Designing a minibinder for a HIT family protein

The target, a HIT family protein from Phyllobacteriaceae: MTTPSKTRTLDSRLEKDTIPIASSDAWQTRLMNDSRWPWIIVVPVLPGISDIDDYPPGGLGPLVNYLSEISAALKEMGVCTSTNVATLGNVVTQMHWHVVGRREDDANWPGPVWGFETALPYGKEEAETFIDSFRKALHVPF

The starting binder, 65 residues long: SNKKVRRMMKIKLIKMRLKMLKTQLKELKKGSKNSELSPEQIAEILKKIPVIEAAIAKAEAMLKQ

Predicted complex (target, then binder):
């Protein structure tokens, strides 16, 4: 008999469009299923938060530090020269943070990745390779 | 040994990017011949082709090092 979990609330669009990397008590870490950019999604497990001011006091520091560590890991992998960090809640209101690796030769440079053409899903082996490399490059727990 | 593993992972990632770039180039070249696109859309595609070609050349050069 499994206990109902109030933290099982991942928006179906996030679940559909991303590939899981890891889960912790604080957040899920996922790969956006669009191989055009190295693109990590962090979804806090806290229920009922949408915008940055909804986050409980003292919680943003660890979150921002984690996003910073992800940015460093993407650069260590050699897949980008800069990163964009954002949260966009107009369609999916569950808080989720984007850390997107960028290169001057990537799709739509210098424009944003959001809304540009159609996603190019990873192949299974390609996703596994990316995730394994990302795990090795990230120097903090998930 | 950790240095060797990191190099091998970087090679794998470069190969993945190279494959994606080659697919992107093929699609751009196909799009540049699409008679249903406006001249402005065709011009934008033609601007992207040399950028992608340069990226492919750089990735190939990195694999030879």
């Amino acid at each position: 008999m499994t206990t109902p979990s109030k933290t099982r609330t991942l928006d179906s669009r996030l679940e559909k469009d991303t590939i899981p990397i890891a889960s912790s008590d604080a957040w899920q870490t996922r790969l956006m299923n669009d191989s055009r950019w190295p693109w990590i999604i962090v979804v806090p497990v806290l229920p009922g938060i949408s915008d940055i001011d909804d986050y409980p006091p003292g919680g943003l520091g660890p979150l921002v530090n984690y996003l910073s560590e992800i940015s460093a890991a993407l650069k260590e992998m050699g897949v980008c020269t800069s990163t964009n960090v954002a949260t966009l809640g107009n369609v999916v209101t569950q808080m989720h943070w984007h850390v997107v690796g960028r290169r001057e030769d990537d799709a739509n440079w210098p424009g944003p990745v959001w809304g540009f053409e159609t996603a190019l899903p990873y192949g299974k082996e390609e996703a596994e390779t990316f995730i394994d490399s990302f795990r090795k490059a990230l120097h903090v727990p998930f | 040994s950790n240095k060797k593993v990191r190099r091998m992972m970087k090679i794998k990632l470069i190969k993945m990017r190279l494959k994606m770039l080659k697919t992107q180039l093929k699609e751009l070249k196909k799009g540049s011949k699409n008679s249903e696109l406006s001249p402005e859309q065709i011009a934008e595609i033609l601007k992207k082709i040399p950028v992608i070609e340069a990226a492919i050349a750089k990735a190939e050069a990195m694999l030879k090092q």

The site has a helical part and a loop part. The target's helices supply nonpolar Met77 and Phe130 along with polar Glu126, Thr129, Asp132 and Ser133. Its loops supply nonpolar Val79 and Leu120, basic Arg103 and acidic Asp105.

On the binder's first helix, Met9 lies against the target's Asp132 and Ser133, Lys12 against Thr129, and Leu13 against Met77, Val79 and Phe130. Further along, Met16 meets the target's Glu126 and Thr129, Arg17 meets Arg103, and Met20 meets Leu120. From the binder's second helix, Val51 and Ala55 both rest on the target's Asp105.

All structures and binding effects described here are computed, not measured. Each design makes substitutions in the template, meaning the best binder so far, which is initially the starting sequence.

Problem. What happens with L13F/R17K/A55V, which keeps the chemical class of each side chain?

Solution. The design is predicted to bind more weakly, and it has no reliable placement on the target. Phenylalanine may fit poorly where Leu13 meets the target's nonpolar patch, or valine may crowd the target's Asp105. With all three substitutions made together, none can be singled out.

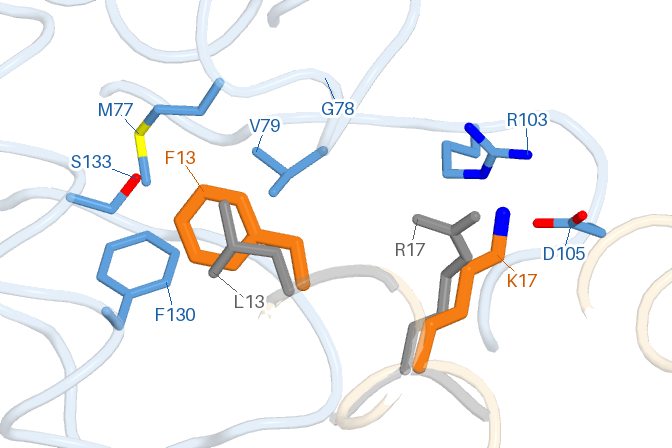
L13F/R17K overlaid on the template's pose, with old side chains gray, new ones orange and target residues, including Met77, Arg103 and Phe130, blue. Only one of the repeated predictions is pictured each time, with dashes for its possible hydrogen bonds; the description keeps to bonds found in a majority of the models.

Problem. Does A55R, a positive charge on the second helix, help or hurt?

Solution. Predicted affinity decreases. The binder's Ala55 rests on the target's Asp105, so a salt bridge looks plausible, but no dependable bound structure emerges. Arginine may be too large for a place that a methyl group occupies.

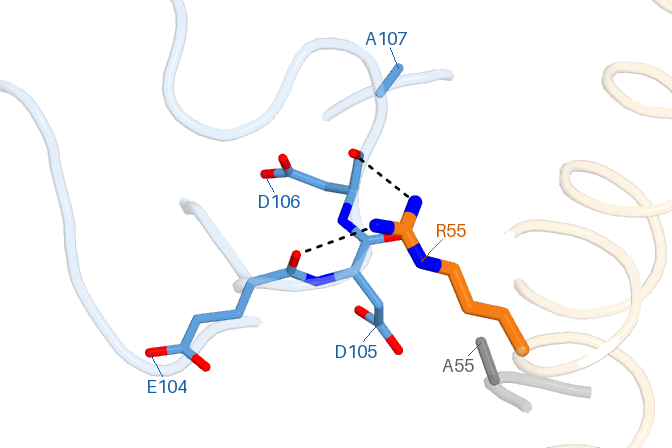
A55R beside target residues Glu104 to Ala107.

Problem. How does arginine fare on the first helix, as M16R?

Solution. The substitution is computed to be unfavorable. The binder's Met16 lies across the target's Glu126 and Thr129, and with arginine the binding mode becomes uncertain. A flexible nonpolar chain may cover this surface better than a charged one, even with a glutamate nearby.

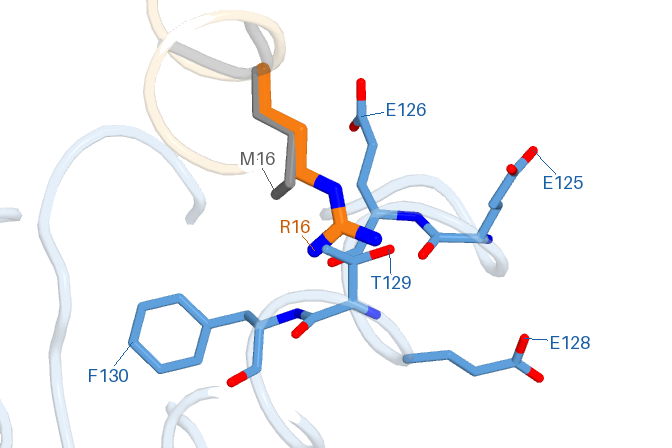
M16R superimposed on the template's pose, near the target's Glu126, Thr129 and Phe130.

Problem. What about A55T, which adds a hydroxyl and a methyl group?

Solution. This design underperforms in silico. Threonine could in principle hydrogen-bond to the target's Asp105, yet the complex cannot be modelled with confidence. Taken with A55R, this suggests that binder position 55 has little spare room.

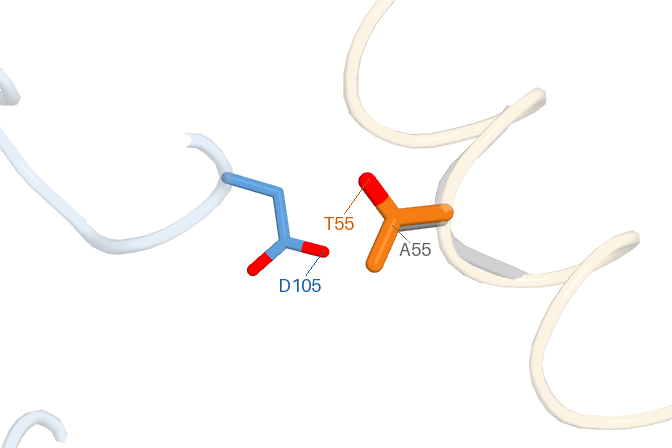
A55T set on the template's pose, next to the target's Asp105.

Problem. What follows when L13S/M16N/M20H makes the first helix more polar?

Solution. The binder is predicted to bind worse and has no well-defined position on the target. The original residues form a nonpolar stripe reaching from the target's Phe130 to Leu120. Polar groups are costlier to remove from water, which may explain the combined loss.

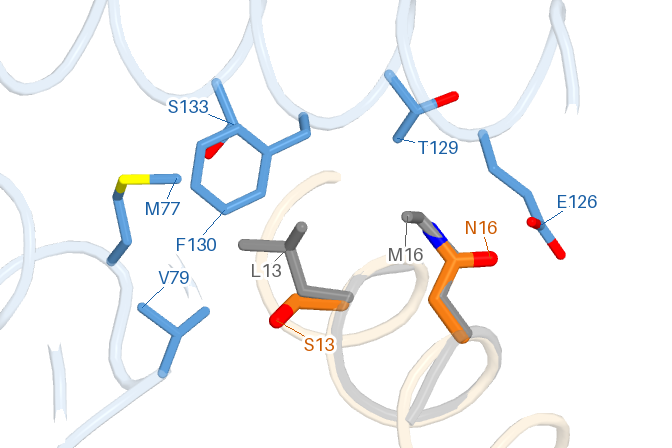
L13S/M16N in the template's pose, with the target's Met77, Val79, Glu126, Thr129 and Phe130.

Problem. Does removing one carbon from the second helix, with I52V, matter?

Solution. It does: predicted affinity increases. The binder's Ile52 only grazes the target's Asp105, and Val52 makes no lasting target contact. Elsewhere, the binder's Lys19 gains a salt bridge to the target's Glu126. The effect seems indirect, perhaps through a small adjustment between the binder's helices. This design becomes the template.

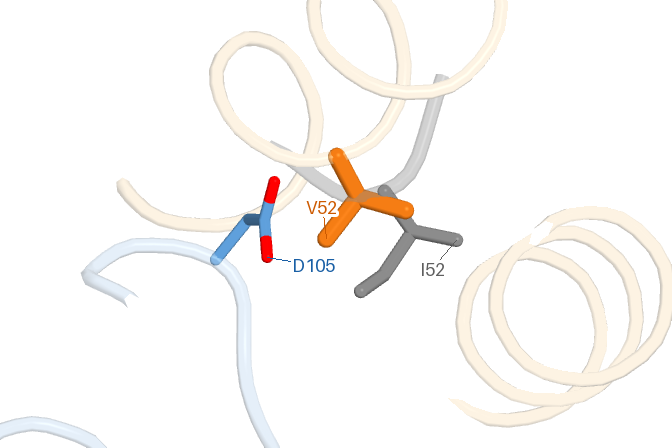
I52V and the target's Asp105.

Problem. How does the template respond to K12N/R17V/A55S, which removes two positive charges?

Solution. It is predicted to bind far more weakly, with no trustworthy pose. Removing the binder's Arg17 should relieve repulsion from the target's Arg103, but those side chains also lie against each other, as do the binder's Lys12 and the target's Thr129. Shorter replacements may lose that contact, and Ser55 may contribute too.

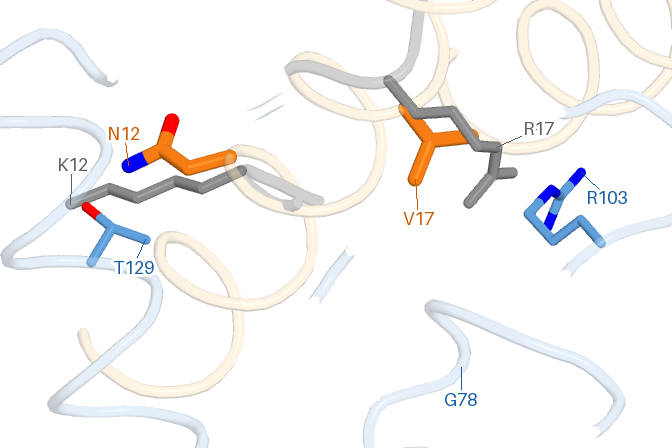
K12N/R17V with the target's Gly78, Arg103 and Thr129.

Problem. What does K48H do on the second helix?

Solution. It is computed to be strongly unfavorable. The binder's Lys48 only brushes the target's Asn108 and Trp109, yet histidine leaves the docking unresolved. Such light contacts do not explain so large a loss, though lysine's reach or charge may matter.

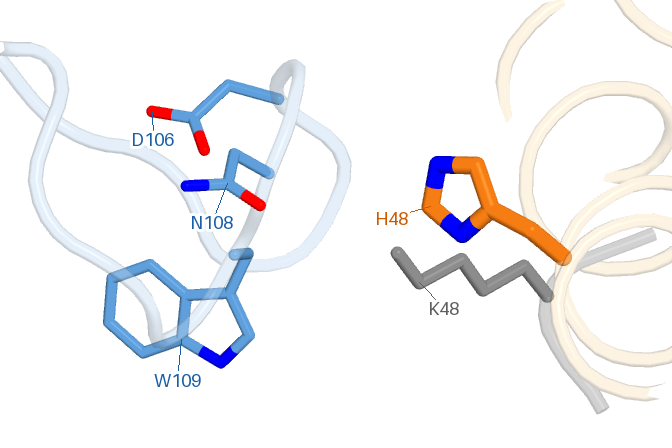
K48H near the target's Asp106, Asn108 and Trp109.

Problem. Does swapping one isomer for another, L21I, change anything?

Solution. The design is predicted to bind worse. The binder's Leu21 skims the target's Asp105, while Ile21 skims both Asp105 and Arg103, so the contacts offer little explanation. Isoleucine branches closer to the backbone and may suit this helix less well.

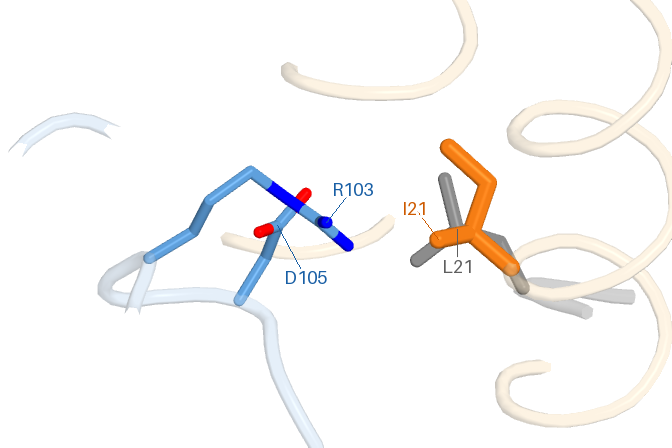
L21I alongside the target's Arg103 and Asp105.

Problem. What comes of K10N/L13N/L21F, two amides and an aromatic ring?

Solution. Predicted affinity decreases, and the binder sits differently. Its Asn13 touches and hydrogen-bonds to the target's Glu76, replacing leucine's contacts with Met77, Val79 and Phe130. Binder position 10 loses its faint contact with the target's Glu76 and Met77, and position 21 now grazes Gly78 and Val79 in place of Asp105. The hydrogen bond apparently does not repay what the rearrangement costs.

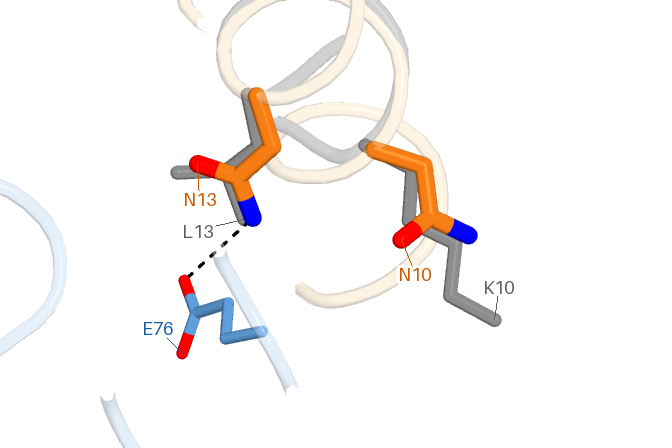
K10N/L13N by the target's Glu76, with the old binder overlaid on the new pose.

Problem. How does K10P/M16W/Q24W, with a proline and two tryptophans, compare?

Solution. It underperforms badly in silico, and no credible complex forms. In the template, Met16 fits against the target's Tyr122, Glu126 and Thr129, and Gln24 lightly meets the Asp105 loop. Tryptophan may be too bulky at either place, and proline, lacking a backbone NH, may disrupt the helix.

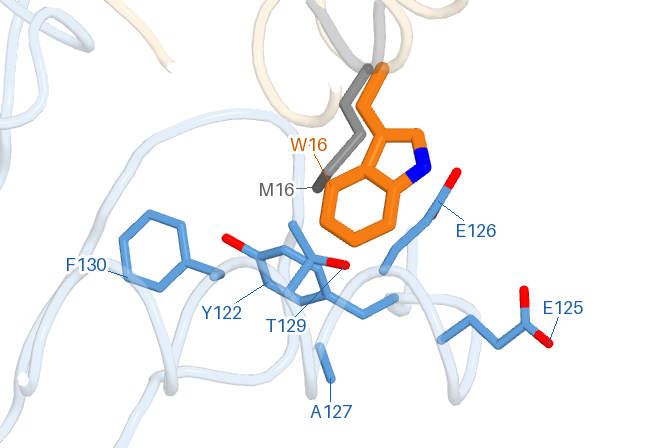
M16W placed in the template's pose, among the target's Tyr122, Glu126 and Thr129.

Problem. What is the effect of K12I/L21Y/V51L, which alters both helices?

Solution. Predicted affinity decreases sharply, and the binder's placement is in doubt. The template's Lys12 rests on the target's Thr129, while its Val51 and, more faintly, Leu21 meet Asp105. Two larger side chains could crowd that aspartate, although the lost lysine could matter as much.

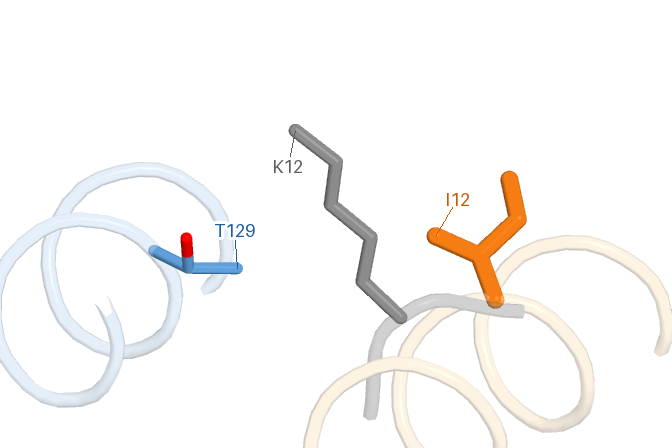
K12I next to the target's Thr129.

Problem. What if M20V puts a short, branched side chain in the first helix?

Solution. The design is predicted to bind much more tightly. In the template, Met20 touches the target's Ser35, Arg36 and Leu120, whereas Val20 keeps only Ser35. The binder's Thr23 now meets the target's Leu120 and its Gln24 meets Ala107, while its Leu13 leaves Val79. A shorter residue probably lets this stretch of helix settle against the loops. M20V joins I52V in the template.

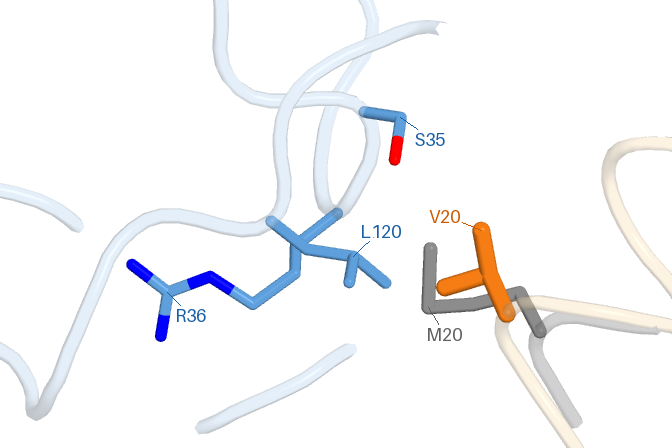
M20V with the target's Ser35, Arg36 and Leu120.

Problem. How does K48H behave in this new template?

Solution. It is computed to be unfavorable. The binder's Lys48 now hydrogen-bonds to the backbone of the target's Trp109. His48 instead leans on the target's Asp105 and bonds to the backbone of Asp106. These replacements seem to be worth less than the bond that the longer, charged lysine can reach.

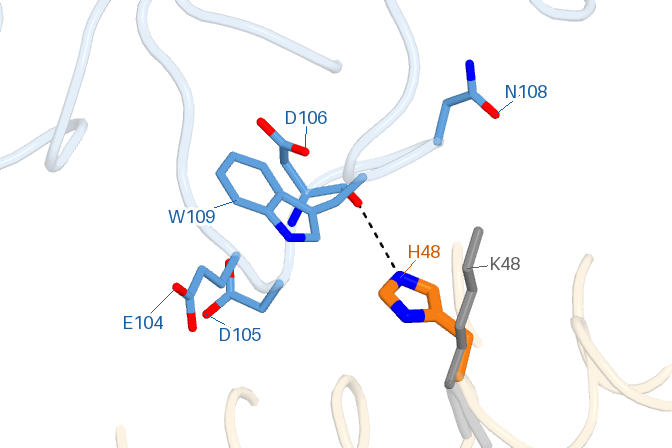
K48H among the target's Asp105, Asp106, Asn108 and Trp109.

Problem. Where does K12L/L21A/Q24F, with three nonpolar replacements, lead?

Solution. The design is predicted to bind far worse and lacks a convincing bound arrangement. The template's Gln24 hydrogen-bonds to the backbone of the target's Asp105, which a phenylalanine side chain cannot do. That is one plausible cause, though binder positions 12 and 21 also touch the target, at Thr129 and, lightly, Asp105.

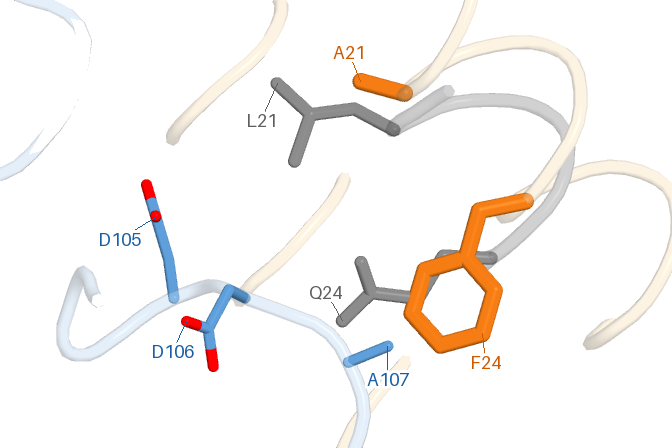
L21A/Q24F beside the target's Asp105, Asp106 and Ala107.

Problem. What results from L13R/R17M/L21P, which moves an arginine and adds a proline?

Solution. Predicted affinity decreases steeply, with no clear docking geometry. A charge replaces the binder's Leu13 beside the target's Phe130, and methionine cannot keep the salt bridge that the template's Arg17 makes with the target's Asp105. Proline may also kink the helix. Any of these could contribute.

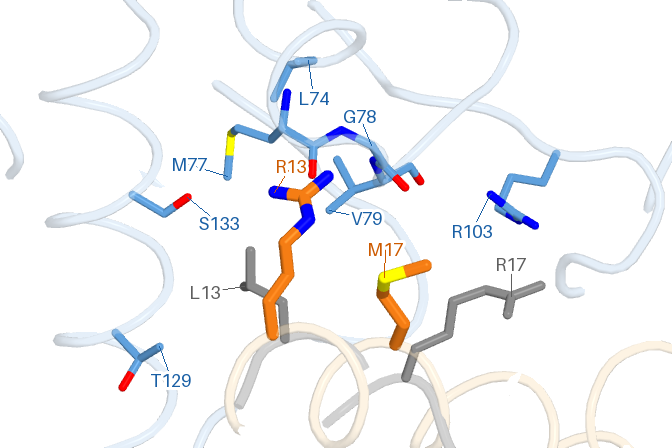
L13R/R17M mapped onto the template's pose, near the target's Met77, Gly78, Val79 and Arg103.

Problem. How does K15Q/T23I/A55G, which includes a glycine in the second helix, turn out?

Solution. It outperforms the template in silico. The binder's Ile23 keeps threonine's contact with the target's Leu120 and is plausibly a better nonpolar partner. Gly55 only grazes the target's Asp105, and position 15 has no stable target contact before or after. The binder's Leu21 now rests on Asp105, while its Arg17 trades the salt bridge with that aspartate for a hydrogen bond to the target's Gly78 backbone. The credit cannot be divided, and all three substitutions enter the template.

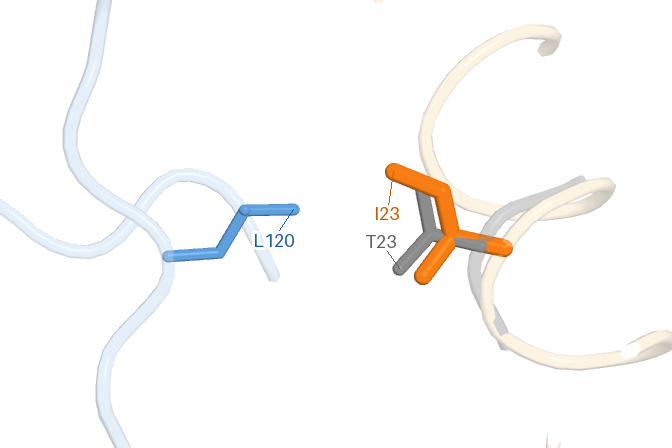
T23I and the target's Leu120.

Problem. What does R17K/I23M/K48N do to this template?

Solution. The combination is computed to be very unfavorable, leaving the pose undetermined. The binder's Arg17 and Lys48 bond to the target's backbone at Gly78 and Trp109, and its Ile23 touches Leu120. Lysine keeps arginine's charge but lacks its broad hydrogen-bonding group, and asparagine is short, so both backbone bonds may be at risk.

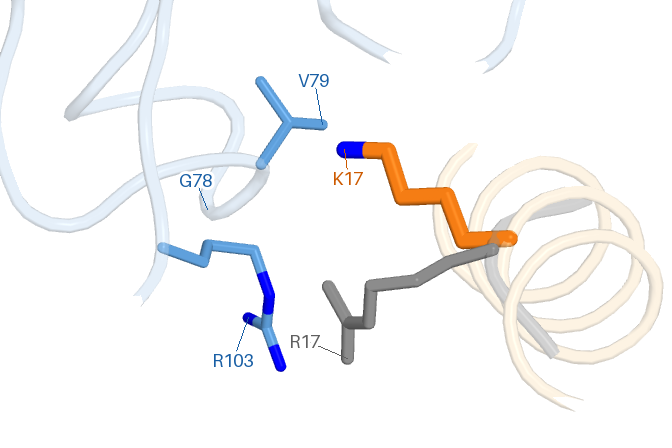
R17K overlaid on the template's pose, with the target's Gly78, Val79 and Arg103.

Problem. And what does K48N do alone?

Solution. The design is predicted to bind far more weakly and cannot be placed reliably. Asparagine is neutral and probably too short to reproduce lysine's bond to the target's Trp109 backbone. This substitution suffices for a large predicted loss, although that does not show R17K or I23M to be harmless.

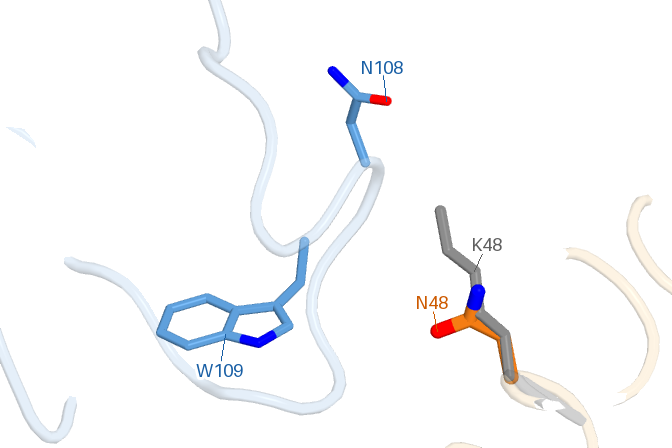
K48N superimposed on the template's pose, by the target's Asn108 and Trp109.

The best design overall carries K15Q/M20V/T23I/I52V/A55G. It is predicted to bind far better than the starting binder, and its interface is modelled with confidence.

Its sequence is: SNKKVRRMMKIKLIQMRLKVLKIQLKELKKGSKNSELSPEQIAEILKKIPVVEAGIAKAEAMLKQ

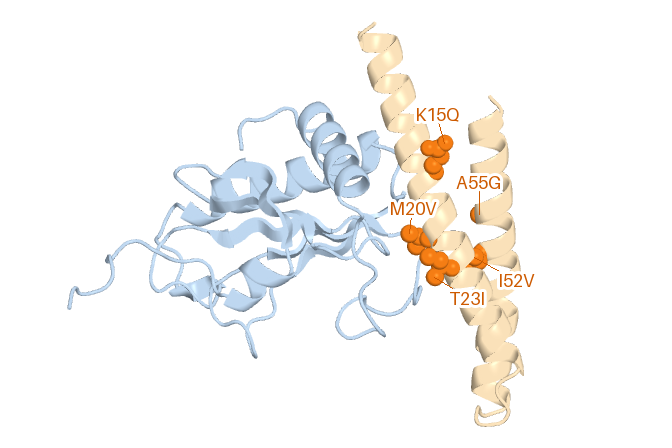
The whole final complex, with the target pale blue, the binder pale orange and the side chains that differ from the start as orange spheres.

Against this target's helical part, the predictions favor a row of nonpolar binder side chains: Met9 on the target's Asp132, Ser133 and Lys136, Leu13 on Phe130, and Met16 on Tyr122, Glu126 and Thr129. Long basic residues flank the row, with the binder's Lys12 lying on the target's Thr129 and its Lys19 pairing with Glu126. Of these, only Met16 is tested alone.

Toward the loops, they favor a compact Val20 by the target's Ser35 and Arg36, Ile23 on its Leu120, and Leu21 and Val51 on its Asp105. Long hydrogen-bonding side chains reach the target's backbone: the binder's Arg17 to Gly78, its Gln24 to Asp105 through Ala107, and its Lys48 to Trp109, with the evidence clearest for Lys48. On the second helix, valine is preferred to isoleucine at position 52, and position 55 appears to need a very small residue.

The predictions advise against replacing the binder's Lys48, enlarging position 55, or putting isoleucine at 21 or arginine at 16. Less directly, since these come with other substitutions, they disfavor polar residues at 13, aromatic rings at 21 or 24, and proline in the first helix. At this site, they favor close fit and hydrogen bonds to the loop backbone over adding a positive charge merely because an acidic residue is near.